The target was a peptidyl-prolyl cis-trans isomerase from Pseudomonadota.

Target sequence: MKPTPATPPTPSTPSTPSTSAAPERAPTVGRDSYLTLHYSLSDVDKTDYVSTFDLSPATLQMGSGQLAETLEACLIGMAAGERRVFELAAEDAFGPHNPRLIERIARSALPAEVELKVNSLIEFSSPDGAGDFAGFLRELTESSATFDFNHPLAGKPVRFEVHIIAIM

Starting nanobody (VHH), numbered sequentially along the chain: QLQLQESGPGLVKPSETLSLTCTVSGGSIIIDPSLWSWIRQPPGKGLEWIGHILGSSLAEYNPSLKNRVTISVDTSKNQFSLKLSSVTAADTAVYYCARLAGPGEGSSSRGQGTLVTVSS

A model of the two together, with the target as the first chain:
Amino acid sequence: MKPTPATPPTPSTPSTPSTSAAPERAPTVGRDSYLTLHYSLSDVDKTDYVSTFDLSPATLQMGSGQLAETLEACLIGMAAGERRVFELAAEDAFGPHNPRLIERIARSALPAEVELKVNSLIEFSSPDGAGDFAGFLRELTESSATFDFNHPLAGKPVRFEVHIIAIM
Amino acid sequence: QLQLQESGPGLVKPSETLSLTCTVSGGSIIIDPSLWSWIRQPPGKGLEWIGHILGSSLAEYNPSLKNRVTISVDTSKNQFSLKLSSVTAADTAVYYCARLAGPGEGSSSRGQGTLVTVSS
């Protein structure tokens, strides 16, 4: 399931982009921009899940799927050199923990060769070869298996810090 | 296009540590917050999930293996690695690295696999 595109969080300052700031507008991040950036994703206590800040900057093609669409939405309109922190609620990051992504599947519907252990990740193939996906086995009975397909960060607010280095 | 390639010794002695590296090209482990995973298939058996890591630090492991397994990321080389300690013949398997995506998050990808034999 794709993350729902999120509205960028309101900045702590009331500034909006202004067309009157310069004779020509500096290039800004768009939906197809190729850019270099530093960023981090961290919990509310600023412990990093991911960070580039102690490494070389990353390159990112907007729209490639490398970065979640909700996080990309935060980047739209940023200028080179700009540094921002986004405090994202769960629904604006990886989404709420969604009980509809908890699925009960009959054991008779699973291939016999699949090894089922509770708290293991089990890979599923799409019937038409559209791709594979995975779910955590949370419960196992004689007749059924219950899988959780949520992203591990679903239901968690995140702090997203960004420093745009170059827009190319 | 994303490519994953396993590397490491194909033969490991009992009681030693199995060590494999997955090199990722056409994508970035640190940018892509998917589940960067190790999976294995023992001879004549089904696929067994070993564990995964999200980003560089949020790892989860198969409970039956968790006392013996570590997955880590080398972000400078865009690689992630598996260490499985105290191996026995039961750890003989084809080992795969994979990018496992949730529903609607694009396709999962898997490397070609590498056979690791545990033998004297």
């Amino acid at each position: 399931m794709k993350p729902t595109p999120a509205t960028p969080p309101t900045p702590s300052t009331p500034s909006t982009p202004s067309t009157s700031a310069a004779p020509e507008r500096a290039p800004t991040v768009g939906r197809d921009s190729y850019l270099t950036l530093h960023y981090s994703l961290s919990d509310v206590d600023k412990t990093d899940y991911v960070s580039t800040f102690d490494l070389s900057p990353a390159t990112l093609q907007m729209g490639s799927g490398q970065l979640a669409e909700t996080l990309e939405a935060c980047l739209i309109g940023m200028a080179a050199g700009e540094r921002r922190v986004f405090e994202l609620a769960a629904e604006d990051a990886f989404g709420p923990h969604n009980p509809r992504l908890i699925e009960r599947i009959a054991r008779s519907a699973l291939p016999a060769e699949v090894e089922l252990k509770v708290n293991s990740l089990i890979e599923f193939s799409s019937p038409d070869g559209a791709g594979d996906f995975a779910g955590f086995l949370r419960e196992l009975t004689e007749s059924s298996a219950t899988f959780d397909f949520n992203h591990p960060l679903a239901g968690k607010p995140v702090r997203f810090e960004v420093h745009i280095i170059a827009i190319m | 296009q994303l490519q994953l390639q396993e590397s490491g010794p194909g033969l490991v002695k009992p009681s030693e540590t199995l060590s494999l590296t997955c090199t990722v090209s056409g994508g970035s482990i640190i940018i892509d917050p998917s589940l960067w995973s190790w999976i294995r298939q023992p001879p004549g058996k089904g696929l067994e999930w070993i564990g995964h890591i999200l980003g560089s630090s949020l790892a989860e492991y198969n409970p039956s293996l968790k006392n013996r397994v570590t997955i880590s990321v080398d972000t400078s080389k865009n690689q992630f690695s598996l260490k499985l300690s105290s191996v026995t013949a039961a750890d003989t398997a084809v080992y795969y690295c994979a990018r496992l995506a949730g529903p609607g998050e694009g396709s999962s990808s898997r490397g070609q696999g590498t056979l690791v034999t545990v033998s004297s």

All structures and effects on binding were computed, and none was tested by experiment.

L35A/G102N/P103A scored about level with the starting nanobody. The substitutions shortened a CDR1 side chain and replaced a glycine and a proline in CDR3. Neither sequence could be placed reliably on the target, so there were no contacts to compare, and the start remained the incumbent.

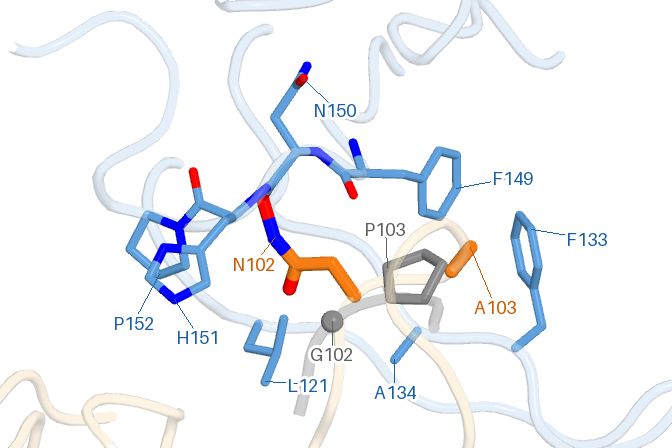
G102N/P103A with target Leu121, Phe133, Phe149 and His151, showing old side chains in gray, new ones in orange and target residues in blue. Each close-up shows one of several predicted models, with close polar atoms joined by dashes; the description keeps to bonds found in a majority of the models.

G27A/I31M/P33G, all in CDR1, was predicted to bind worse than the start. The binding mode was still undefined, leaving the decline without a structural explanation, and the substitutions were dropped.

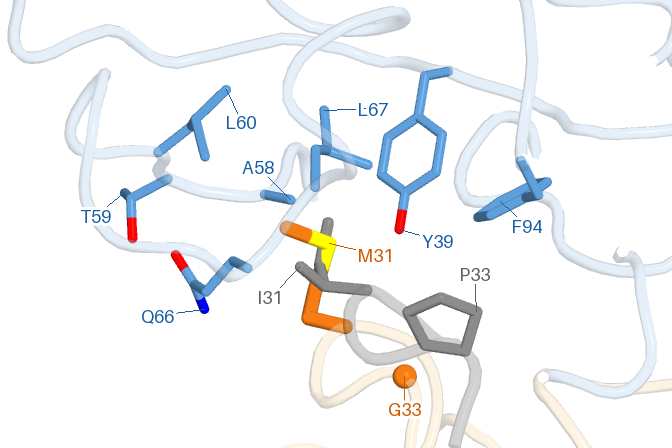
I31M/P33G with target Tyr39, Leu60, Gln66, Leu67 and Phe94.

P33F/S57K scored far above the start and became the incumbent. The nanobody now had a well-defined position on the target. In CDR1, Phe33 lay against target Leu41, Val50 and Phe94, with a backbone hydrogen bond to His151. In CDR2, Lys57 rested on target Asp48 and Tyr49 and paired its backbone with that of Tyr49, a strand residue. Covering a hydrophobic patch and pairing with a strand could both have helped, but this design did not separate the two substitutions.

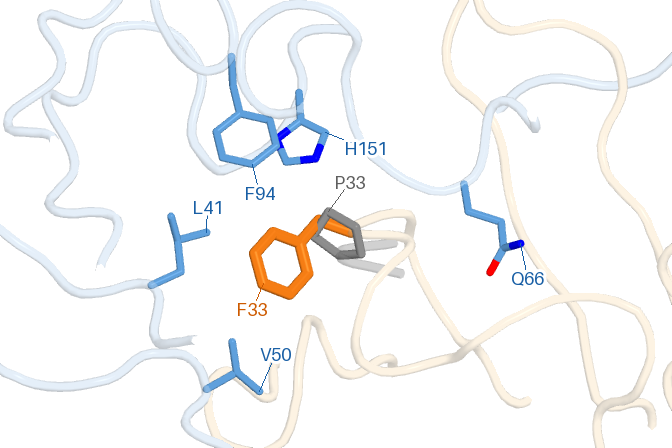
P33F with target Leu41, Val50, Gln66, Phe94 and His151.

For S28R/I31P/S107A, the predicted effect was negative. Arg28 made no lasting contact, whereas Ser28 had formed a backbone hydrogen bond to target Gln66. Pro31 kept the contacts of Ile31 with target Tyr39 and Gln66 but lost Ala58 and Leu67, and Ala107 gave up a faint CDR3 contact. The binder's Ile30 also lost its backbone bond to target Tyr39, while its Leu35 and Leu54 left target Leu121 and Pro152, respectively. A distorted CDR1 was a plausible cause.

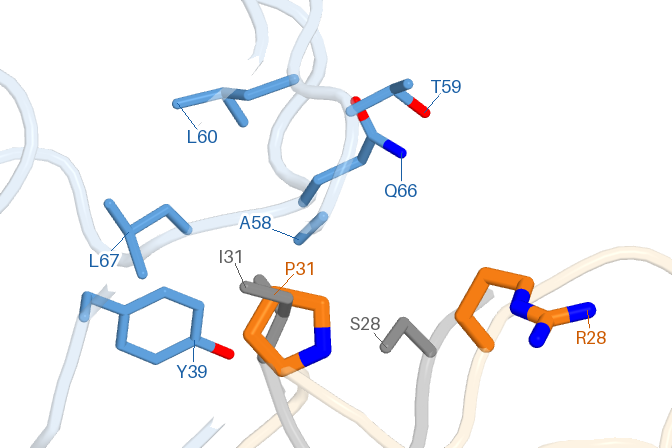
S28R/I31P with target Tyr39, Ala58, Gln66 and Leu67.

I30Y was predicted to be severely damaging. Tyr30 retained the backbone hydrogen bond to target Tyr39, but lay on Thr52 and Ala58, where isoleucine had met Val50. Nearby, the binder's Ser28 and Asp32 lost target Gln66, and its Leu35 lost target Leu121. The larger ring seemed to fit only at the expense of the rest of CDR1.

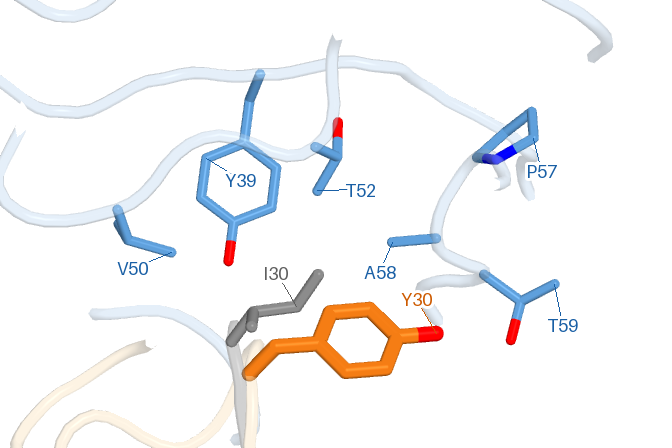
I30Y with target Tyr39, Val50, Thr52 and Ala58.

L54D, in CDR2, scored far below the incumbent. Leu54 had rested against target Pro152, and with aspartate there the complex could no longer be modeled with confidence. A short, charged side chain probably paid a desolvation cost beside the nonpolar proline ring while covering less of it.

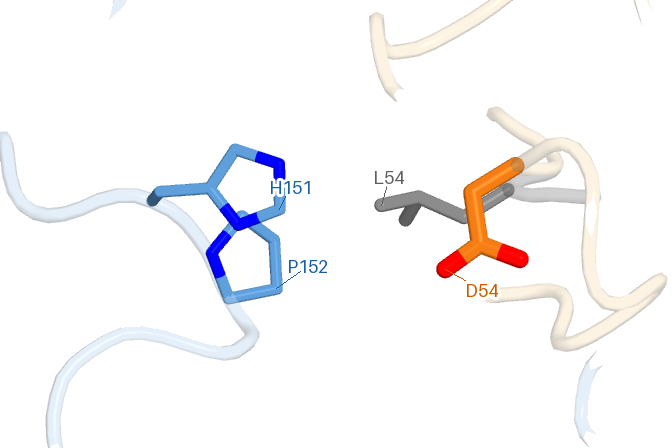
L54D laid onto the earlier design's pose, with target His151 and Pro152.

H52Q/S56I/K57S was inferior by the score. Gln52, like His52, only grazed target Leu121 and Phe136. Ile56 met target Val50, but the main-chain hydrogen bonds from binder positions 56 and 57 to target Tyr49 disappeared, as did the packing of Lys57. In CDR1, Ile31 gained target Leu60 and Phe33 lost its bond to target His151. The added hydrophobic contact apparently did not make up for the lost backbone pairing.

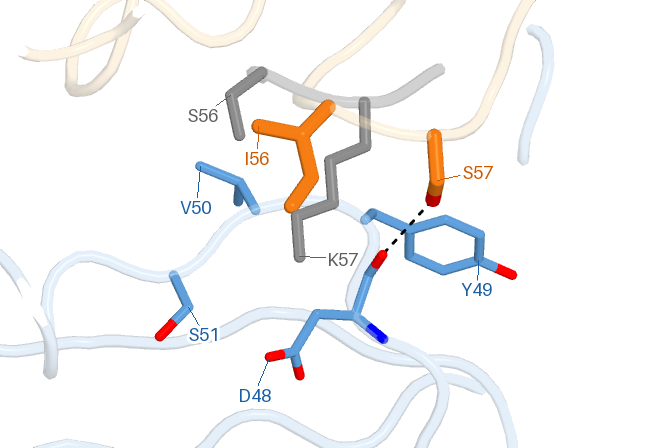
S56I/K57S with target Asp48, Tyr49, Val50 and Ser51.

I31F/K57S was predicted to be tolerated, with no clear gain, and was not carried forward. Phe31 kept the partners of isoleucine and added target Thr59 and Leu60. Ser57 preserved the pairing with target Tyr49 and replaced the lysine's packing with hydrogen bonds to the backbone of Asp48 and Tyr49. Binder Leu54 gained target Leu153, but binder Ser28 and Asp32 lost target Gln66, and framework Thr75 lost target Leu55. The gains and losses may have canceled.

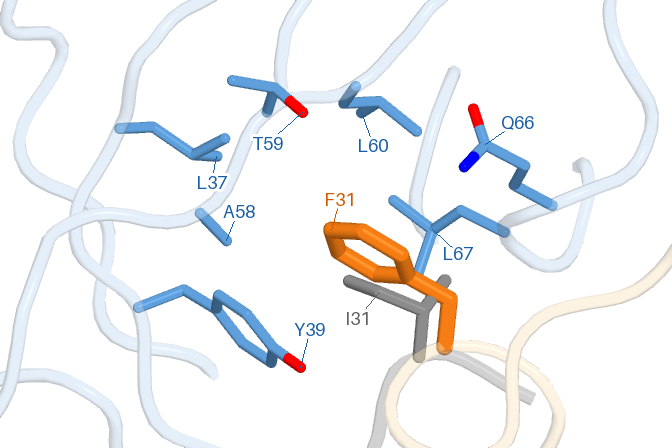
I31F with target Tyr39, Ala58, Thr59, Leu60, Gln66 and Leu67.

F33G/K57S/L100I was predicted to bind far worse, and it yielded no dependable placement. Glycine removed the side chain that had covered target Leu41, Val50 and Phe94, which was a likely cost. However, Lys57 was also gone, as was the CDR3 leucine that had touched target Glu123 and Ala134, so no single substitution could be blamed.

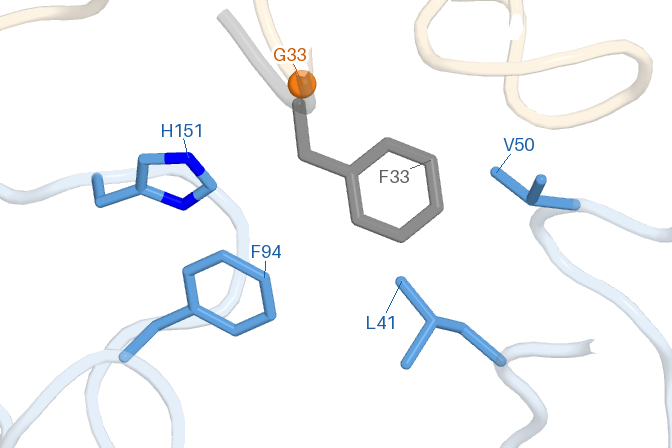
F33G with target Leu41, Val50, Phe94 and His151.

With F33Y/K57F, the predicted effect was strongly negative, and the binding mode became uncertain. Tyr33 added a hydroxyl to a ring that had faced hydrophobic target residues, while Phe57 removed a positive charge from beside target Asp48. Either could have been unfavorable, but there were no reliable new contacts to tell them apart.

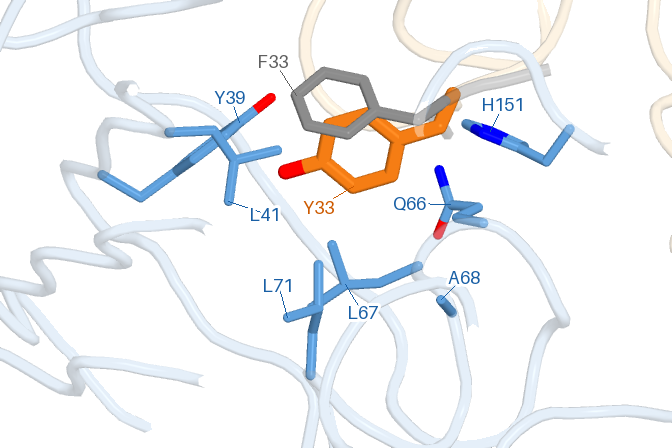
F33Y with target Tyr39, Leu41, Gln66, Leu67 and Leu71.

D32Y/L54H scored far below the incumbent. Asp32 had lain against target Gln66 and Leu54 against target Pro152, and the variant found no convincing arrangement. As with L54D, a more polar residue had replaced the leucine, although the bulky Tyr32 could also have been responsible.

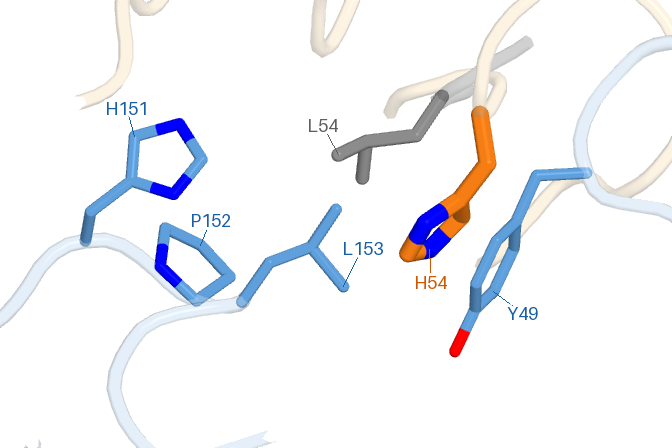
L54H with target Tyr49, His151, Pro152 and Leu153.

F33I was predicted to be advantageous and was carried forward alongside Lys57. Ile33 no longer reached target Leu41, but it kept Val50, Phe94 and the backbone hydrogen bond to His151. Binder Leu54 gained target Leu153 and binder Glu105 gained target His151, while framework Pro63 lost target Asn119. The patch evidently did not require an aromatic ring, and a smaller hydrophobic residue may have let the other loops settle closer.

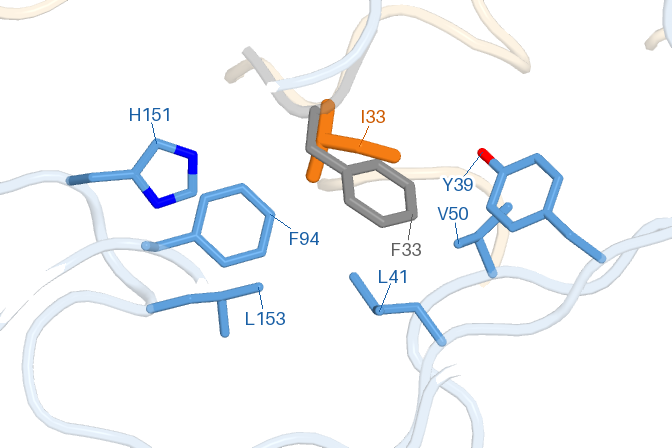
F33I with target Leu41, Val50, Phe94, His151 and Leu153.

G55M was far inferior to the new incumbent by the score. Gly55 had only brushed target Tyr49 and Val50, whereas methionine pressed against Val50 and Ser51, and framework Pro63 regained target Asn119. CDR1, however, lost the backbone bonds from Ser28 to target Gln66 and from Ile33 to target His151, along with the contact of Leu35 with target Leu121. A long side chain here probably pushed the binder out of position.

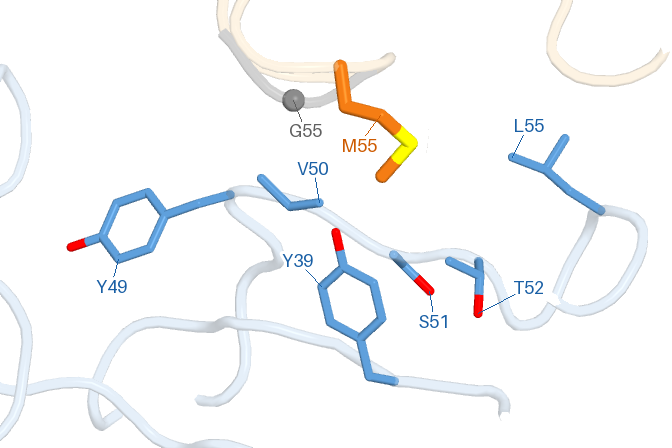
G55M with target Tyr49, Val50, Ser51 and Thr52.

K57S alone was predicted to bind worse. Lys57 had lain along target Asp48, Tyr49 and Ser51. Ser57 made a hydrogen bond to the backbone of target Tyr49, but lost both that packing and the main-chain pairing. This reversion isolated a benefit of lysine, perhaps from its long chain steadying the pairing or its charge complementing target Asp48.

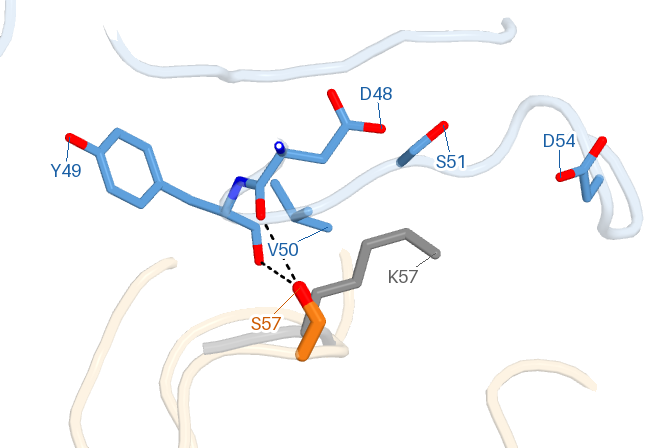
K57S with target Asp48, Tyr49, Val50 and Ser51.

I33G/S56G/K57S was predicted to be highly damaging, and no trustworthy complex emerged. Beyond the loss of lysine, it removed the side chain covering target Val50 and Phe94. Ser56 had touched the target only lightly, though glycine there may have loosened CDR2. The drop exceeded that of K57S alone, implicating one or both glycines.

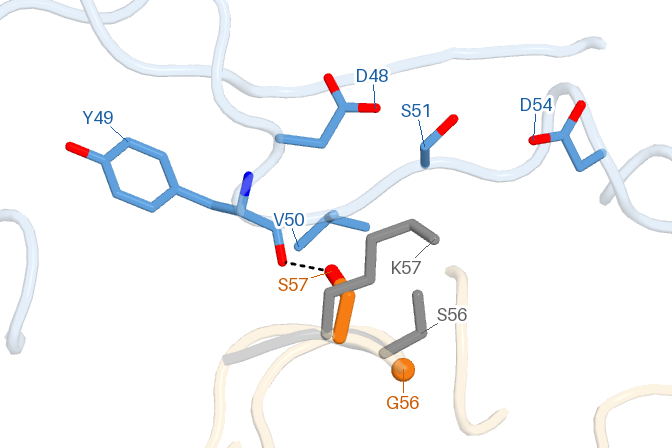
S56G/K57S with target Asp48, Tyr49, Val50 and Ser51.

H52R/L54V/L100Y scored far below the incumbent. Arg52 reached target Phe136 and Pro152, where histidine had made little contact, but the shorter Val54 only skimmed target Leu153. Tyr100 hydrogen-bonded to the backbone of target Ala134 while giving up the leucine's contacts with Leu121 and Glu123. Binder Ala101 lost its main-chain bond to target Ala134, and binder Leu35 and Glu105 lost their packing. The two larger side chains may have crowded the interface as the valine weakened it.

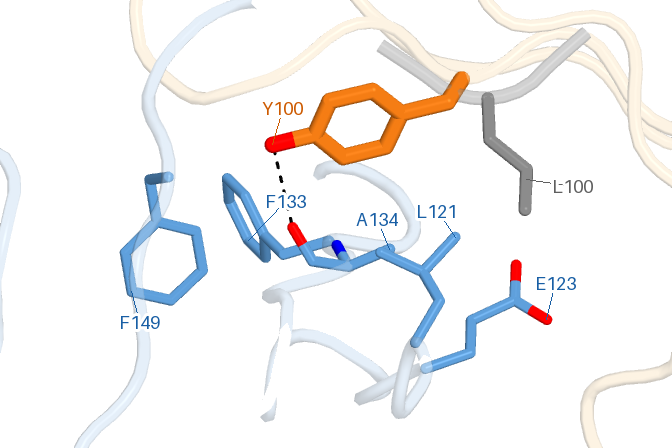
L100Y with target Leu121, Glu123, Phe133 and Ala134.

S56T/P103F/G106P was predicted to bind better, and all three substitutions were kept. Thr56 turned a glancing contact into main-chain pairing with target Tyr49 and packing against Val50. Pro103 had touched target Phe133 and Phe149, whereas Phe103 spread across Leu121, Phe136, Phe149, Asn150 and Pro152, a largely nonpolar surface suited to an aromatic ring. Pro106 just reached target Asp132 and may have stiffened CDR3. Binder Ala101 and Gly104 gained backbone bonds to target His151 and Ala134, respectively, and framework Pro63 regained target Asn119. In exchange, binder Ile30 lost target Val50, and binder Ile33 lost target Phe94 and the bond to His151. The share of each substitution remained unresolved.

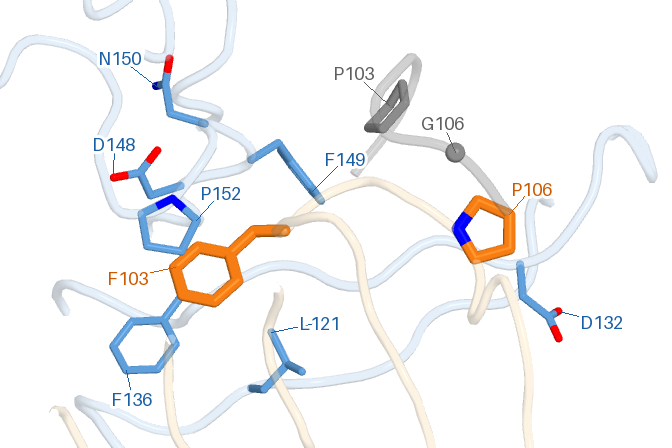
P103F/G106P, with the old binder laid onto the new pose, and target Leu121, Asp132, Phe136, Phe149 and Pro152.

For I33P/T56S, which restored two starting residues, the predicted effect was strongly negative. Ile33 had contacted target Tyr39, Leu41 and Val50, whereas Pro33 met only Phe94. Ser56 lost the pairing with target Tyr49 and the close contact with Val50. Binder Ile30 and Ile31 picked up target Val50 and Tyr39, but the backbone bonds of binder Ser28 and Ala101 disappeared and Phe103 left target Phe136. The disturbance thus appeared to extend across all three loops.

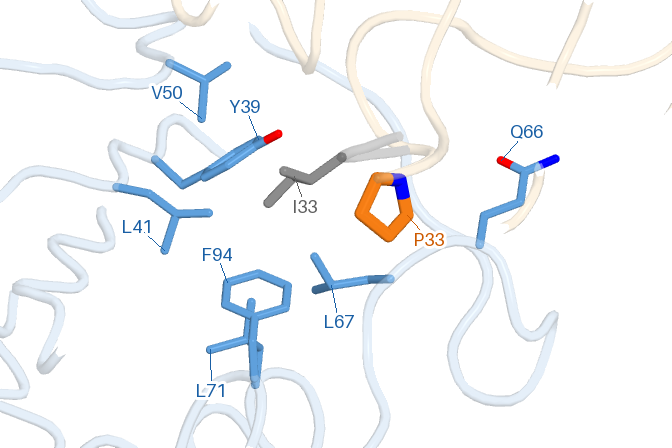
I33P with target Tyr39, Leu41, Val50 and Phe94.

The best design overall carried P33I/S56T/S57K/P103F/G106P. It scored far above the start and had a confidently modeled interface.

Final sequence: QLQLQESGPGLVKPSETLSLTCTVSGGSIIIDISLWSWIRQPPGKGLEWIGHILGTKLAEYNPSLKNRVTISVDTSKNQFSLKLSSVTAADTAVYYCARLAGFGEPSSSRGQGTLVTVSS

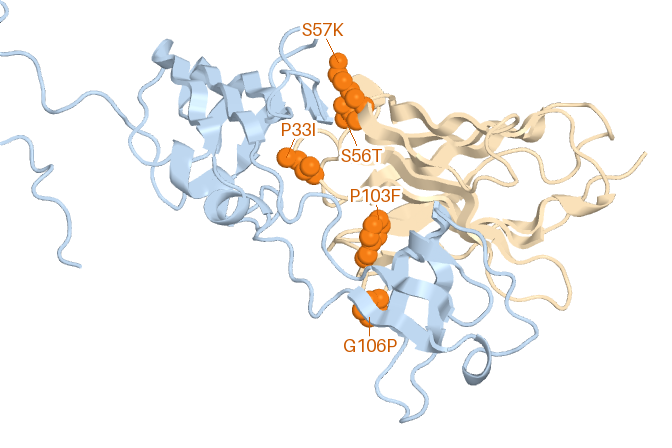
The whole final complex, with the target in pale blue, the binder in pale orange and side chains that differ from the start as orange spheres.

Against this target, the predictions favored hydrophobic side chains of suitable size, supported by backbone hydrogen bonds. In CDR1, that meant Ile33 on target Tyr39, Leu41 and Val50, with phenylalanine a workable second choice, and Ile31 on target Ala58, Leu60, Gln66 and Leu67. Binder Ser28 and Ile30 supplied backbone bonds to target Gln66 and Tyr39. In CDR2, they favored a nonpolar Leu54 beside target Pro152 and Leu153, glycine at 55, and Thr56 and a long, basic Lys57 paired with the backbone of target Tyr49. In CDR3, they favored an aromatic Phe103 among target Leu121, Phe136 and Phe149, although it was tested only together with Thr56 and Pro106. The framework also took part, with Trp49 against target Ser120, Leu121 and Phe136, and Arg110 in a salt bridge with target Glu123.

The clearest things to avoid in the binder, each predicted to be damaging on its own, were tyrosine at 30, aspartate at 54, methionine at 55 and serine at 57. Glycine, proline or tyrosine at 33, and histidine or valine at 54, were disfavored in combination with other substitutions. The predictions generally did not favor extra side-chain contact that cost the backbone bonds to target Tyr49 or Gln66.